# Editing a minibinder against a ParB/Sulfiredoxin domain protein

Our target is a ParB/Sulfiredoxin domain-containing protein from Methylomonas, or possibly one domain of it: MRFRTPRDDYDFDIPDEWWSFAELDQLVSTPGPYYPYKSADAVQIVLLSDIEPPQRSKAIEPFKKYKLVPLLLAFRSPECGLPPIQLVELEDAVYRYRVTNGYHRFYSSIAVGYSHAPAVLFPK

And here is the 66-residue minibinder we start from: RRLIGVSVQFLTDANGNRYARTRYFFRVRRPDGGSDVIIEVEEDPIAANDPDDDDSFLKQLLSLLQ

A model of the two together, with the target as the first chain:
Amino acid sequence: MRFRTPRDDYDFDIPDEWWSFAELDQLVSTPGPYYPYKSADAVQIVLLSDIEPPQRSKAIEPFKKYKLVPLLLAFRSPECGLPPIQLVELEDAVYRYRVTNGYHRFYSSIAVGYSHAPAVLFPK
Amino acid sequence: RRLIGVSVQFLTDANGNRYARTRYFFRVRRPDGGSDVIIEVEEDPIAANDPDDDDSFLKQLLSLLQ
């Protein structure tokens, strides 16, 4: 299934097979605007549209099934308590933030229709 | 069938190669209306310098899934 990033800059695909693997195409995620999280650190709730979509080398598979499928299942469970993504703030850039940890959580949040993500901001 | 649980195990083979072993737990409806739980296992190689380490959530996730 094809998706677009919030600013419509990029397309990405999540294989239909992974959505249908366990009837995930009927998945009802925990109500938005962001996934359920747990953290010992201070968390900020950040607009996904403020985050530069992380990209990988074209030689590398964009997503791993063993990360993405469990993550989509976890979005259904408010007791899961996923960790927040990790961001750095950018200066004088088109996007306000860049992902340093949270590649699968960023794209999966877009795919299920969240508008925000829980994040920990790090200095450069 | 319906996915009801996932367990991911990170392993190293005899040659030192890392891989993930994932157990998918499904509820399956029988024709008589009953249900069973089955387990499907997949194994995936993990490269030594895997860039996907930039998304390190599975340890927390595995302790919380049903």

Let's get our bearings at the site. The target offers a largely helical surface, with a nonpolar stretch formed by F21, A22, V69, P70, L73 and A74. Beside it, the target's Y66 sits among three lysines, K64, K65 and K67. The binder covers this surface with its strands and reaches toward the target's L71, L82 and P83 with its C-terminal portion.

Every structure and outcome you'll meet is computed, and none is measured. A script picks the edits, and each trial is compared with the running best, which at first is the starting design.

## 1. Y24Q and S56T

Once Y24Q and S56T are in the sequence, predicted affinity is far lower. The binder's Y24, on strand 2, lies against the target's F21 and V69, while its S56, in a loop, has no lasting partner. The variant can't be placed reliably, so we have no new contacts to read. Trading an aromatic ring for a polar amide on a nonpolar patch is the likelier culprit, but the edits come together. We keep neither.

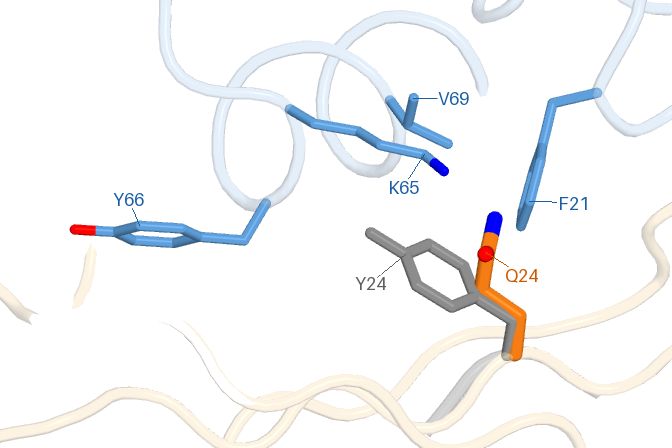
Y24Q, overlaid on the starting pose, with the old side chain in gray, the new one in orange and the target's F21, K65, Y66 and V69 in blue. The close-ups each come from a single predicted structure, whose polar contacts are dashed; the text counts only contacts that most of the models share.

## 2. E40P and D52F

The pair E40P and D52F yields a binder that is predicted to grip the target far less firmly than the running best. The binder's E40 only grazes the target's F21, and its D52 only grazes K67. Those slight contacts don't explain the loss, and the variant's position is too uncertain to help. Proline could disturb strand 3, since it lacks the backbone NH that strands use for pairing, or the loop may need its aspartate. Both edits are dropped.

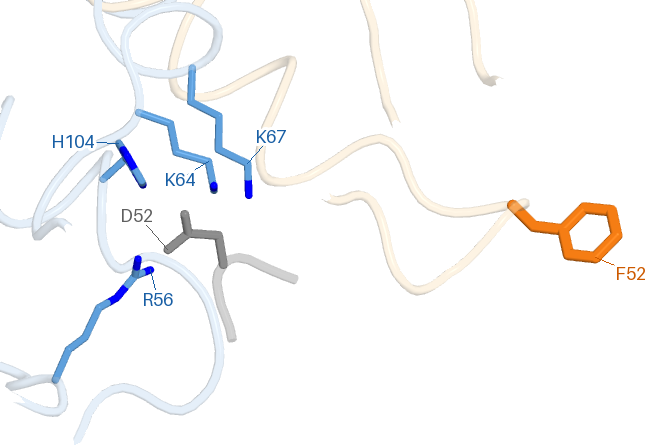
D52F, overlaid on the starting pose, near the target's R56, K64, K67 and H104.

## 3. L3M

The predicted consequence of L3M is preserved binding. On binder strand 1, leucine rests against the target's A22 and L73. Methionine, longer and more flexible, keeps these and also reaches F21 and V69. Notice that touching more of the target brings no clear benefit. Either side chain seems to cover this greasy patch adequately, and we stay with leucine.

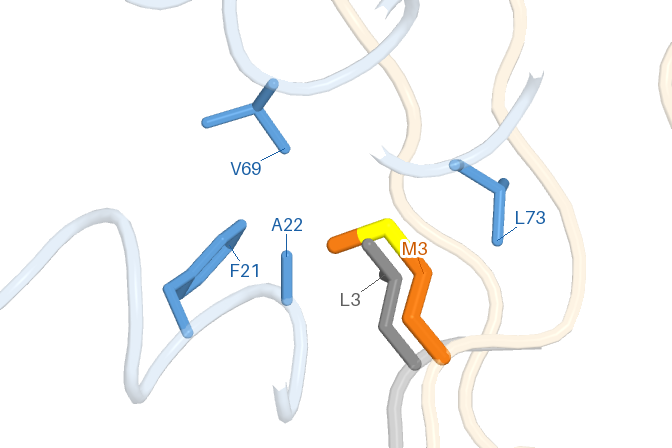
L3M among the target's F21, A22, V69 and L73.

## 4. I4V

With I4V in place, we expect essentially unchanged affinity. The binder's I4, next along strand 1, just brushes the target's L73, and valine does the same. Both are branched residues that suit a strand, and the missing carbon apparently does little at the interface. The running best stands.

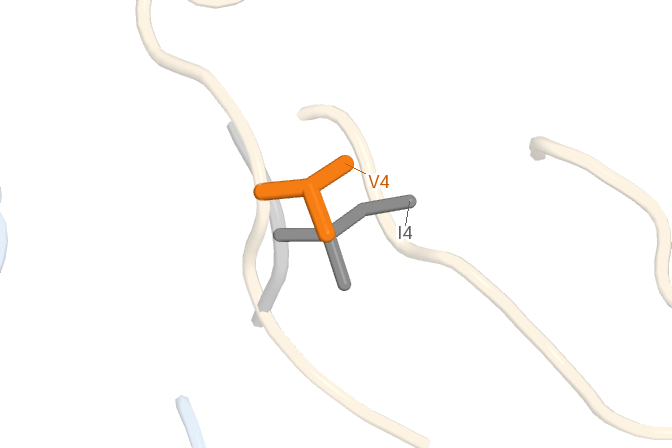
I4V, with no target residue near enough to be drawn.

## 5. R2L

R2L gives a binder that, in the model, holds on about as firmly as the running best. The binder's R2, on strand 1, sits near the target's R76, positive beside positive. Leucine removes that pairing and makes only glancing contact with R76. You might expect relief from repulsion to help, but perhaps it is small to begin with, or leucine gives up something in exchange. Arginine stays.

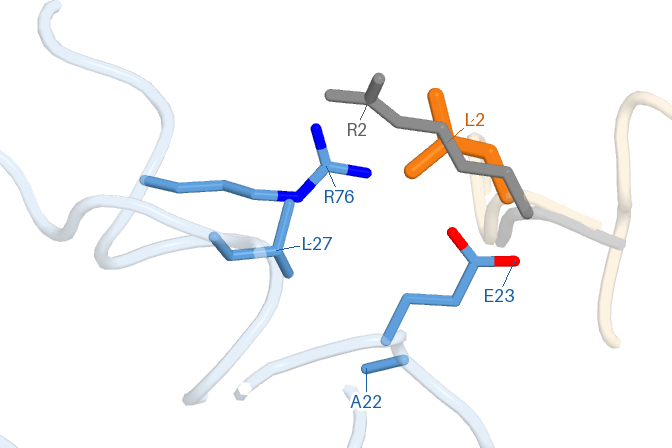
R2L near the target's A22, E23, L27 and R76.

## 6. R1F and D55M

The computed consequence of R1F and D55M is greatly weakened binding. The binder's N-terminal R1 skims the target's F21, A22 and E23, and its loop residue D55 skims K67. Each edit replaces a charge near an opposite charge with a nonpolar group, which could cost some attraction. But no dependable pose emerges, and this trial can't divide the blame. We set both aside.

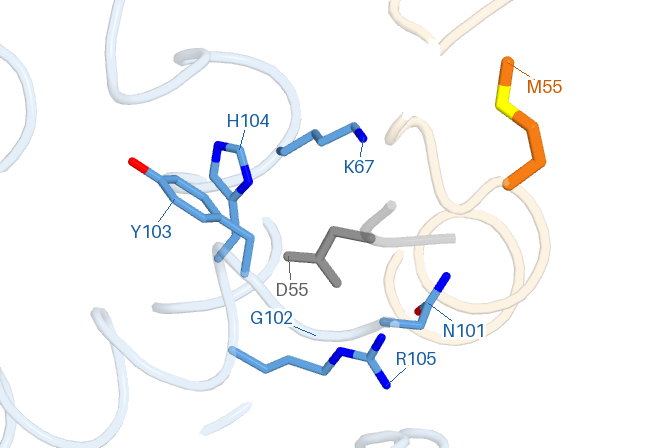
D55M, overlaid on the starting pose, near the target's K67 and N101 through R105.

## 7. L3F and L64V

Once L3F and L64V go in, predicted affinity is lower. At binder position 3, phenylalanine meets the target's F21 and V69 but lets go of A22 and L73, which both leucine and methionine hold. At loop position 64, valine still touches the target's C80.

Other things move too. The binder's D50 switches its salt bridge from the target's K64 to K67, and the binder's F10 and P51 lose the target's Y66 and I60, respectively. A rigid ring may be reseating the binder, though the shorter valine could also matter. Neither edit is kept.

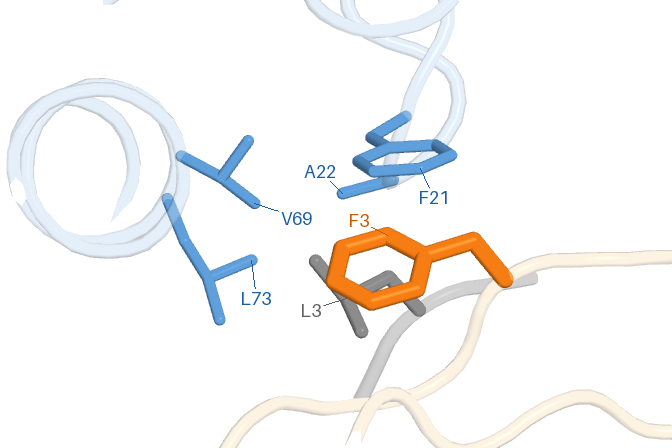
L3F among the target's F21, A22, V69 and L73.

## 8. E42D and L65R

Together, E42D and L65R make a binder that is expected to grip just about as firmly as the running best. On binder strand 3, E42 both leans on the target's K65 and forms a salt bridge with it. The shorter aspartate keeps only the bridge. Near the C-terminus, the binder's L65 touches the target's A74, whereas arginine merely brushes L73. So the lost nonpolar contacts look dispensable, at least while the charge pair survives. We carry neither edit forward.

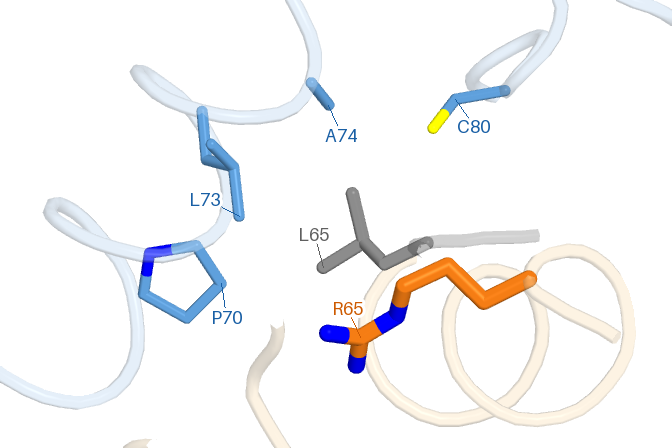
L65R near the target's P70, L73, A74 and C80.

## 9. A20F and Q60S

For A20F with Q60S, the predicted consequence is much weaker binding. The binder's A20, on strand 2, sits against the target's Y66, and its Q60, on strand 4, against P83. The variant has no trustworthy pose. A phenyl ring where a methyl group already meets tyrosine could crowd the interface, but we can't separate that from shortening residue 60. Both are discarded.

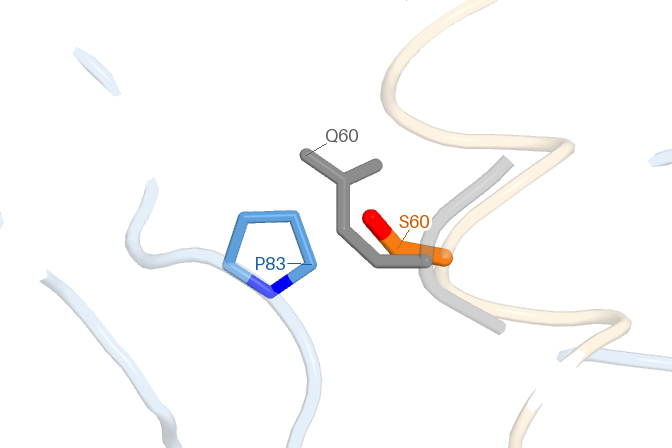
Q60S beside the target's P83.

## 10. D55L and L61I

With D55L and L61I in the sequence, modelled affinity is about the same. Binder residue 55 stays at the fringe of the target's K67, with or without its charge. On binder strand 4, isoleucine takes over leucine's contacts with the target's P70, A74 and L82. That hydrophobic spot appears to accept either branching pattern. The running best is unchanged.

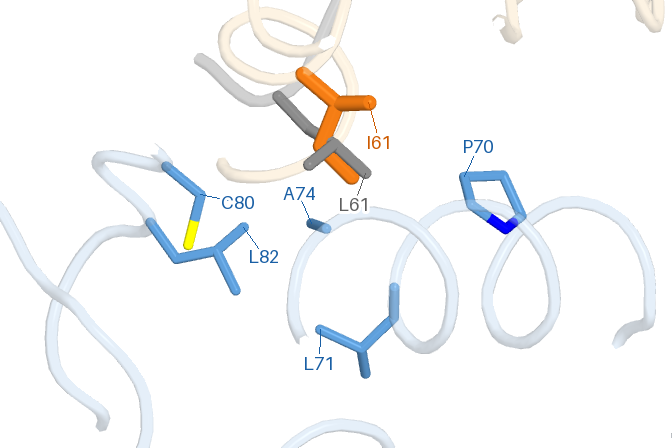
L61I among the target's P70, L71, A74, C80 and L82.

## 11. A20L and L64Y

A20L plus L64Y yields a binder predicted to grip less firmly than the running best. Leucine at binder position 20 still meets the target's Y66, and tyrosine at 64 still meets C80. Yet the binder's F10 comes away from the target's Y66, and its L61 from A74. Both new side chains are larger, so either might be nudging its neighbors out of place. We drop the pair.

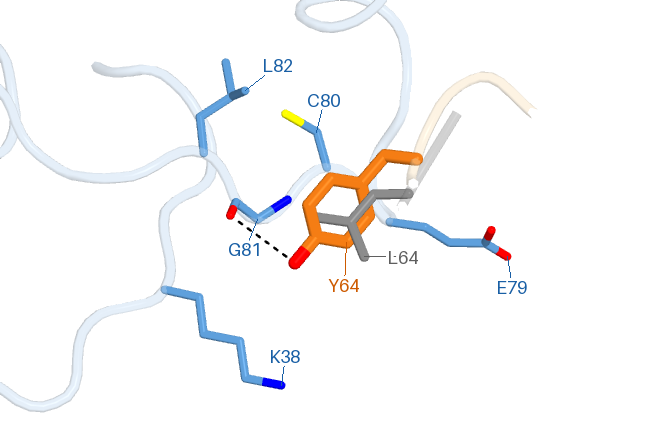
L64Y near the target's K38, E79, C80, G81 and L82.

## 12. R1W

The computed consequence of R1W is severely weakened binding. This time we have a lone edit, so we can assign the loss. The binder's R1 makes only light contact with the target's F21, A22 and E23, yet with tryptophan there the model finds no convincing placement. The contacts don't explain so large an effect. Recall that R1F also appears in a design that fares badly: this terminus may need its charge, or may not accommodate an aromatic ring. Arginine remains.

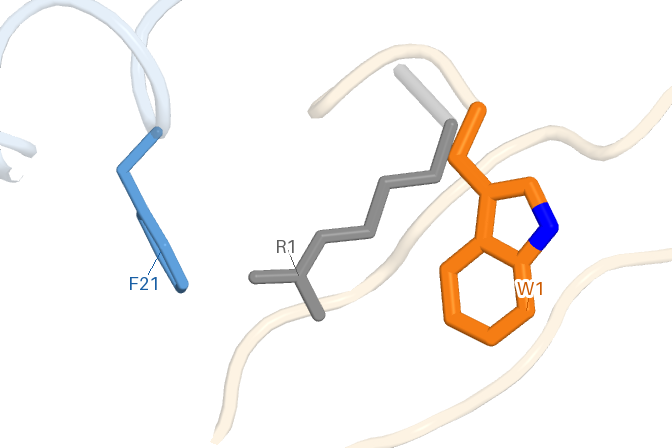
R1W beside the target's F21.

## 13. A20V and D55M

Once A20V and D55M are introduced, predicted affinity is essentially unchanged. Valine keeps binder position 20 against the target's Y66, and methionine settles against K67, which aspartate hardly reaches. The binder's D50 trades its salt bridge to the target's K64 for a hydrogen bond to Y66, and the binder's F10 and L61 again lose the target's Y66 and A74.

Those last losses also occur in trial 11, so they alone probably don't account for that result. And since D55M is tolerated here, suspicion for trial 6 shifts toward R1F. We keep neither edit.

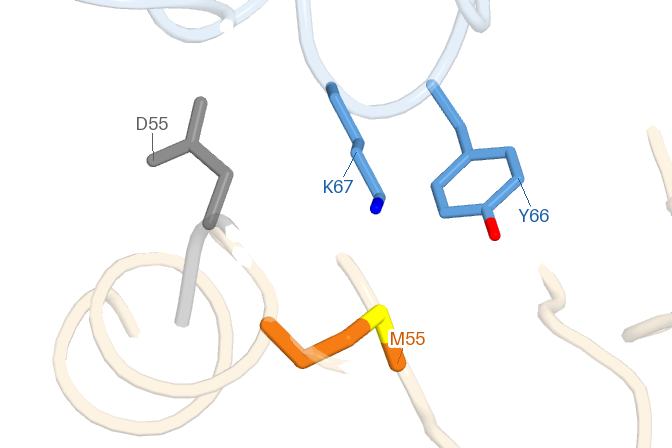
D55M near the target's Y66 and K67, with the old binder overlaid on the new pose.

## 14. V6S and Q60H

V6S and Q60H produce a binder that is predicted to grip more firmly than the running best. On binder strand 1, serine keeps valine's contact with the target's P70. On strand 4, histidine gives up glutamine's contact with the target's P83 and finds no regular partner. The binder's E42 also stops leaning on the target's K65.

The contacts don't explain this gain, and we can't credit either edit alone. Both go forward in the new running best.

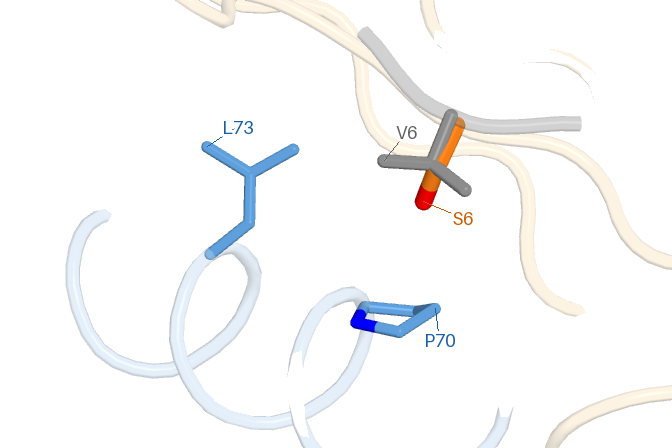
V6S beside the target's P70 and L73.

## 15. T22L and Y24I

The predicted consequence of T22L and Y24I is sharply weakened binding. Both sit on binder strand 2. Position 22 leaves the target's Y66 for V69 and P70, while position 24 spreads from the target's F21 onto A22 and L73. Meanwhile, the binder's L3, S6 and F26 lose the target's A22, P70 and F21, respectively, and a new salt bridge from the binder's R1 to the target's E23 doesn't make up the difference.

It looks as though the sheet shifts across the site. Both trials that replace Y24 fare badly, which suggests its ring matters, though neither isolates it. We return to the running best.

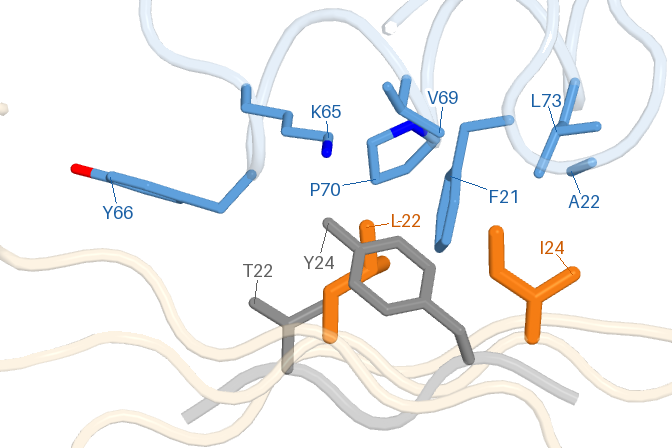
Y24I and T22L against the target's F21, A22, K65, Y66, V69, P70 and L73.

## 16. F10K

With F10K in the sequence, predicted affinity is higher. On binder strand 1, phenylalanine lies against the target's Y66. Lysine gives that up and sits near the target's K67, a like charge, so the local chemistry doesn't explain the gain.

The new contacts are elsewhere. The binder's R2 makes a backbone hydrogen bond to the target's E23, and its L64 both touches the target's E79 and makes a backbone hydrogen bond to it. Perhaps removing the ring lets the binder settle so that both ends engage. We keep F10K.

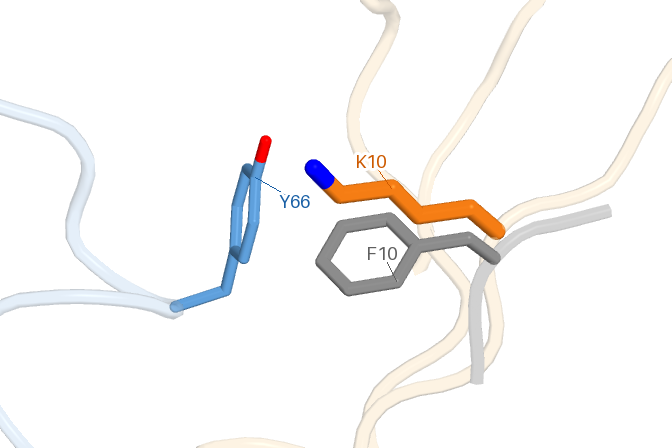
F10K beside the target's Y66.

## What the target asks of a binder

The best design overall carries V6S, F10K and Q60H: RRLIGSSVQKLTDANGNRYARTRYFFRVRRPDGGSDVIIEVEEDPIAANDPDDDDSFLKHLLSLLQ

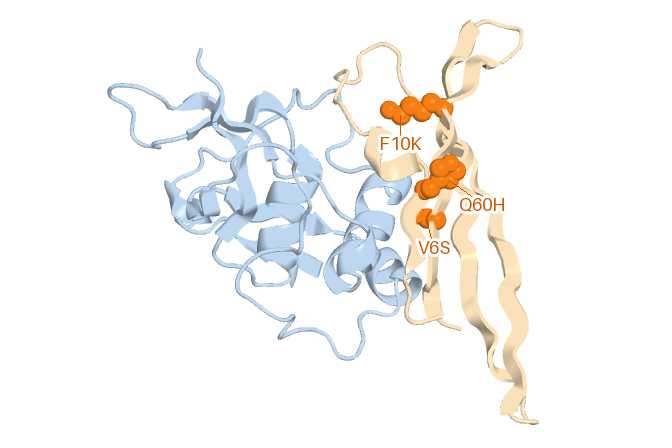
The whole final complex, with the target in pale blue, the binder in pale orange and the side chains that differ from the start as orange spheres.

Its predicted binding is far better than the start's, and its interface is modelled with confidence. So what do the predictions favor?

They favor nonpolar cover for the target's F21, A22, V69 and L73: leucine or methionine at binder position 3, alongside the rings of Y24 and F26. The target's Y66 is met by modest side chains, the binder's V8, A20, T22 and D44, with valine also tolerated at 20. Binder position 61 takes leucine or isoleucine against the target's P70, and the binder's F57, never varied, covers the target's L71, L82, P83 and R105.

Around that core, the best design answers positive charge with acids. The binder's E42, D50, D53 and D55 pair with the target's K65, K64, R56 and K67, respectively, although position 55 tolerates nonpolar replacements earlier in the run. Backbone hydrogen bonds tie the binder's ends to the target's E23 and E79. The predictions also prefer lysine to phenylalanine at binder position 10, and serine at 6 together with histidine at 60.

As for what to avoid, the clearest warning is an aromatic in place of the binder's R1. More tentatively, because these edits come in pairs, the predictions argue against replacing Y24 or L64, enlarging position 20 beyond valine, or putting a ring at position 3 or proline in strand 3.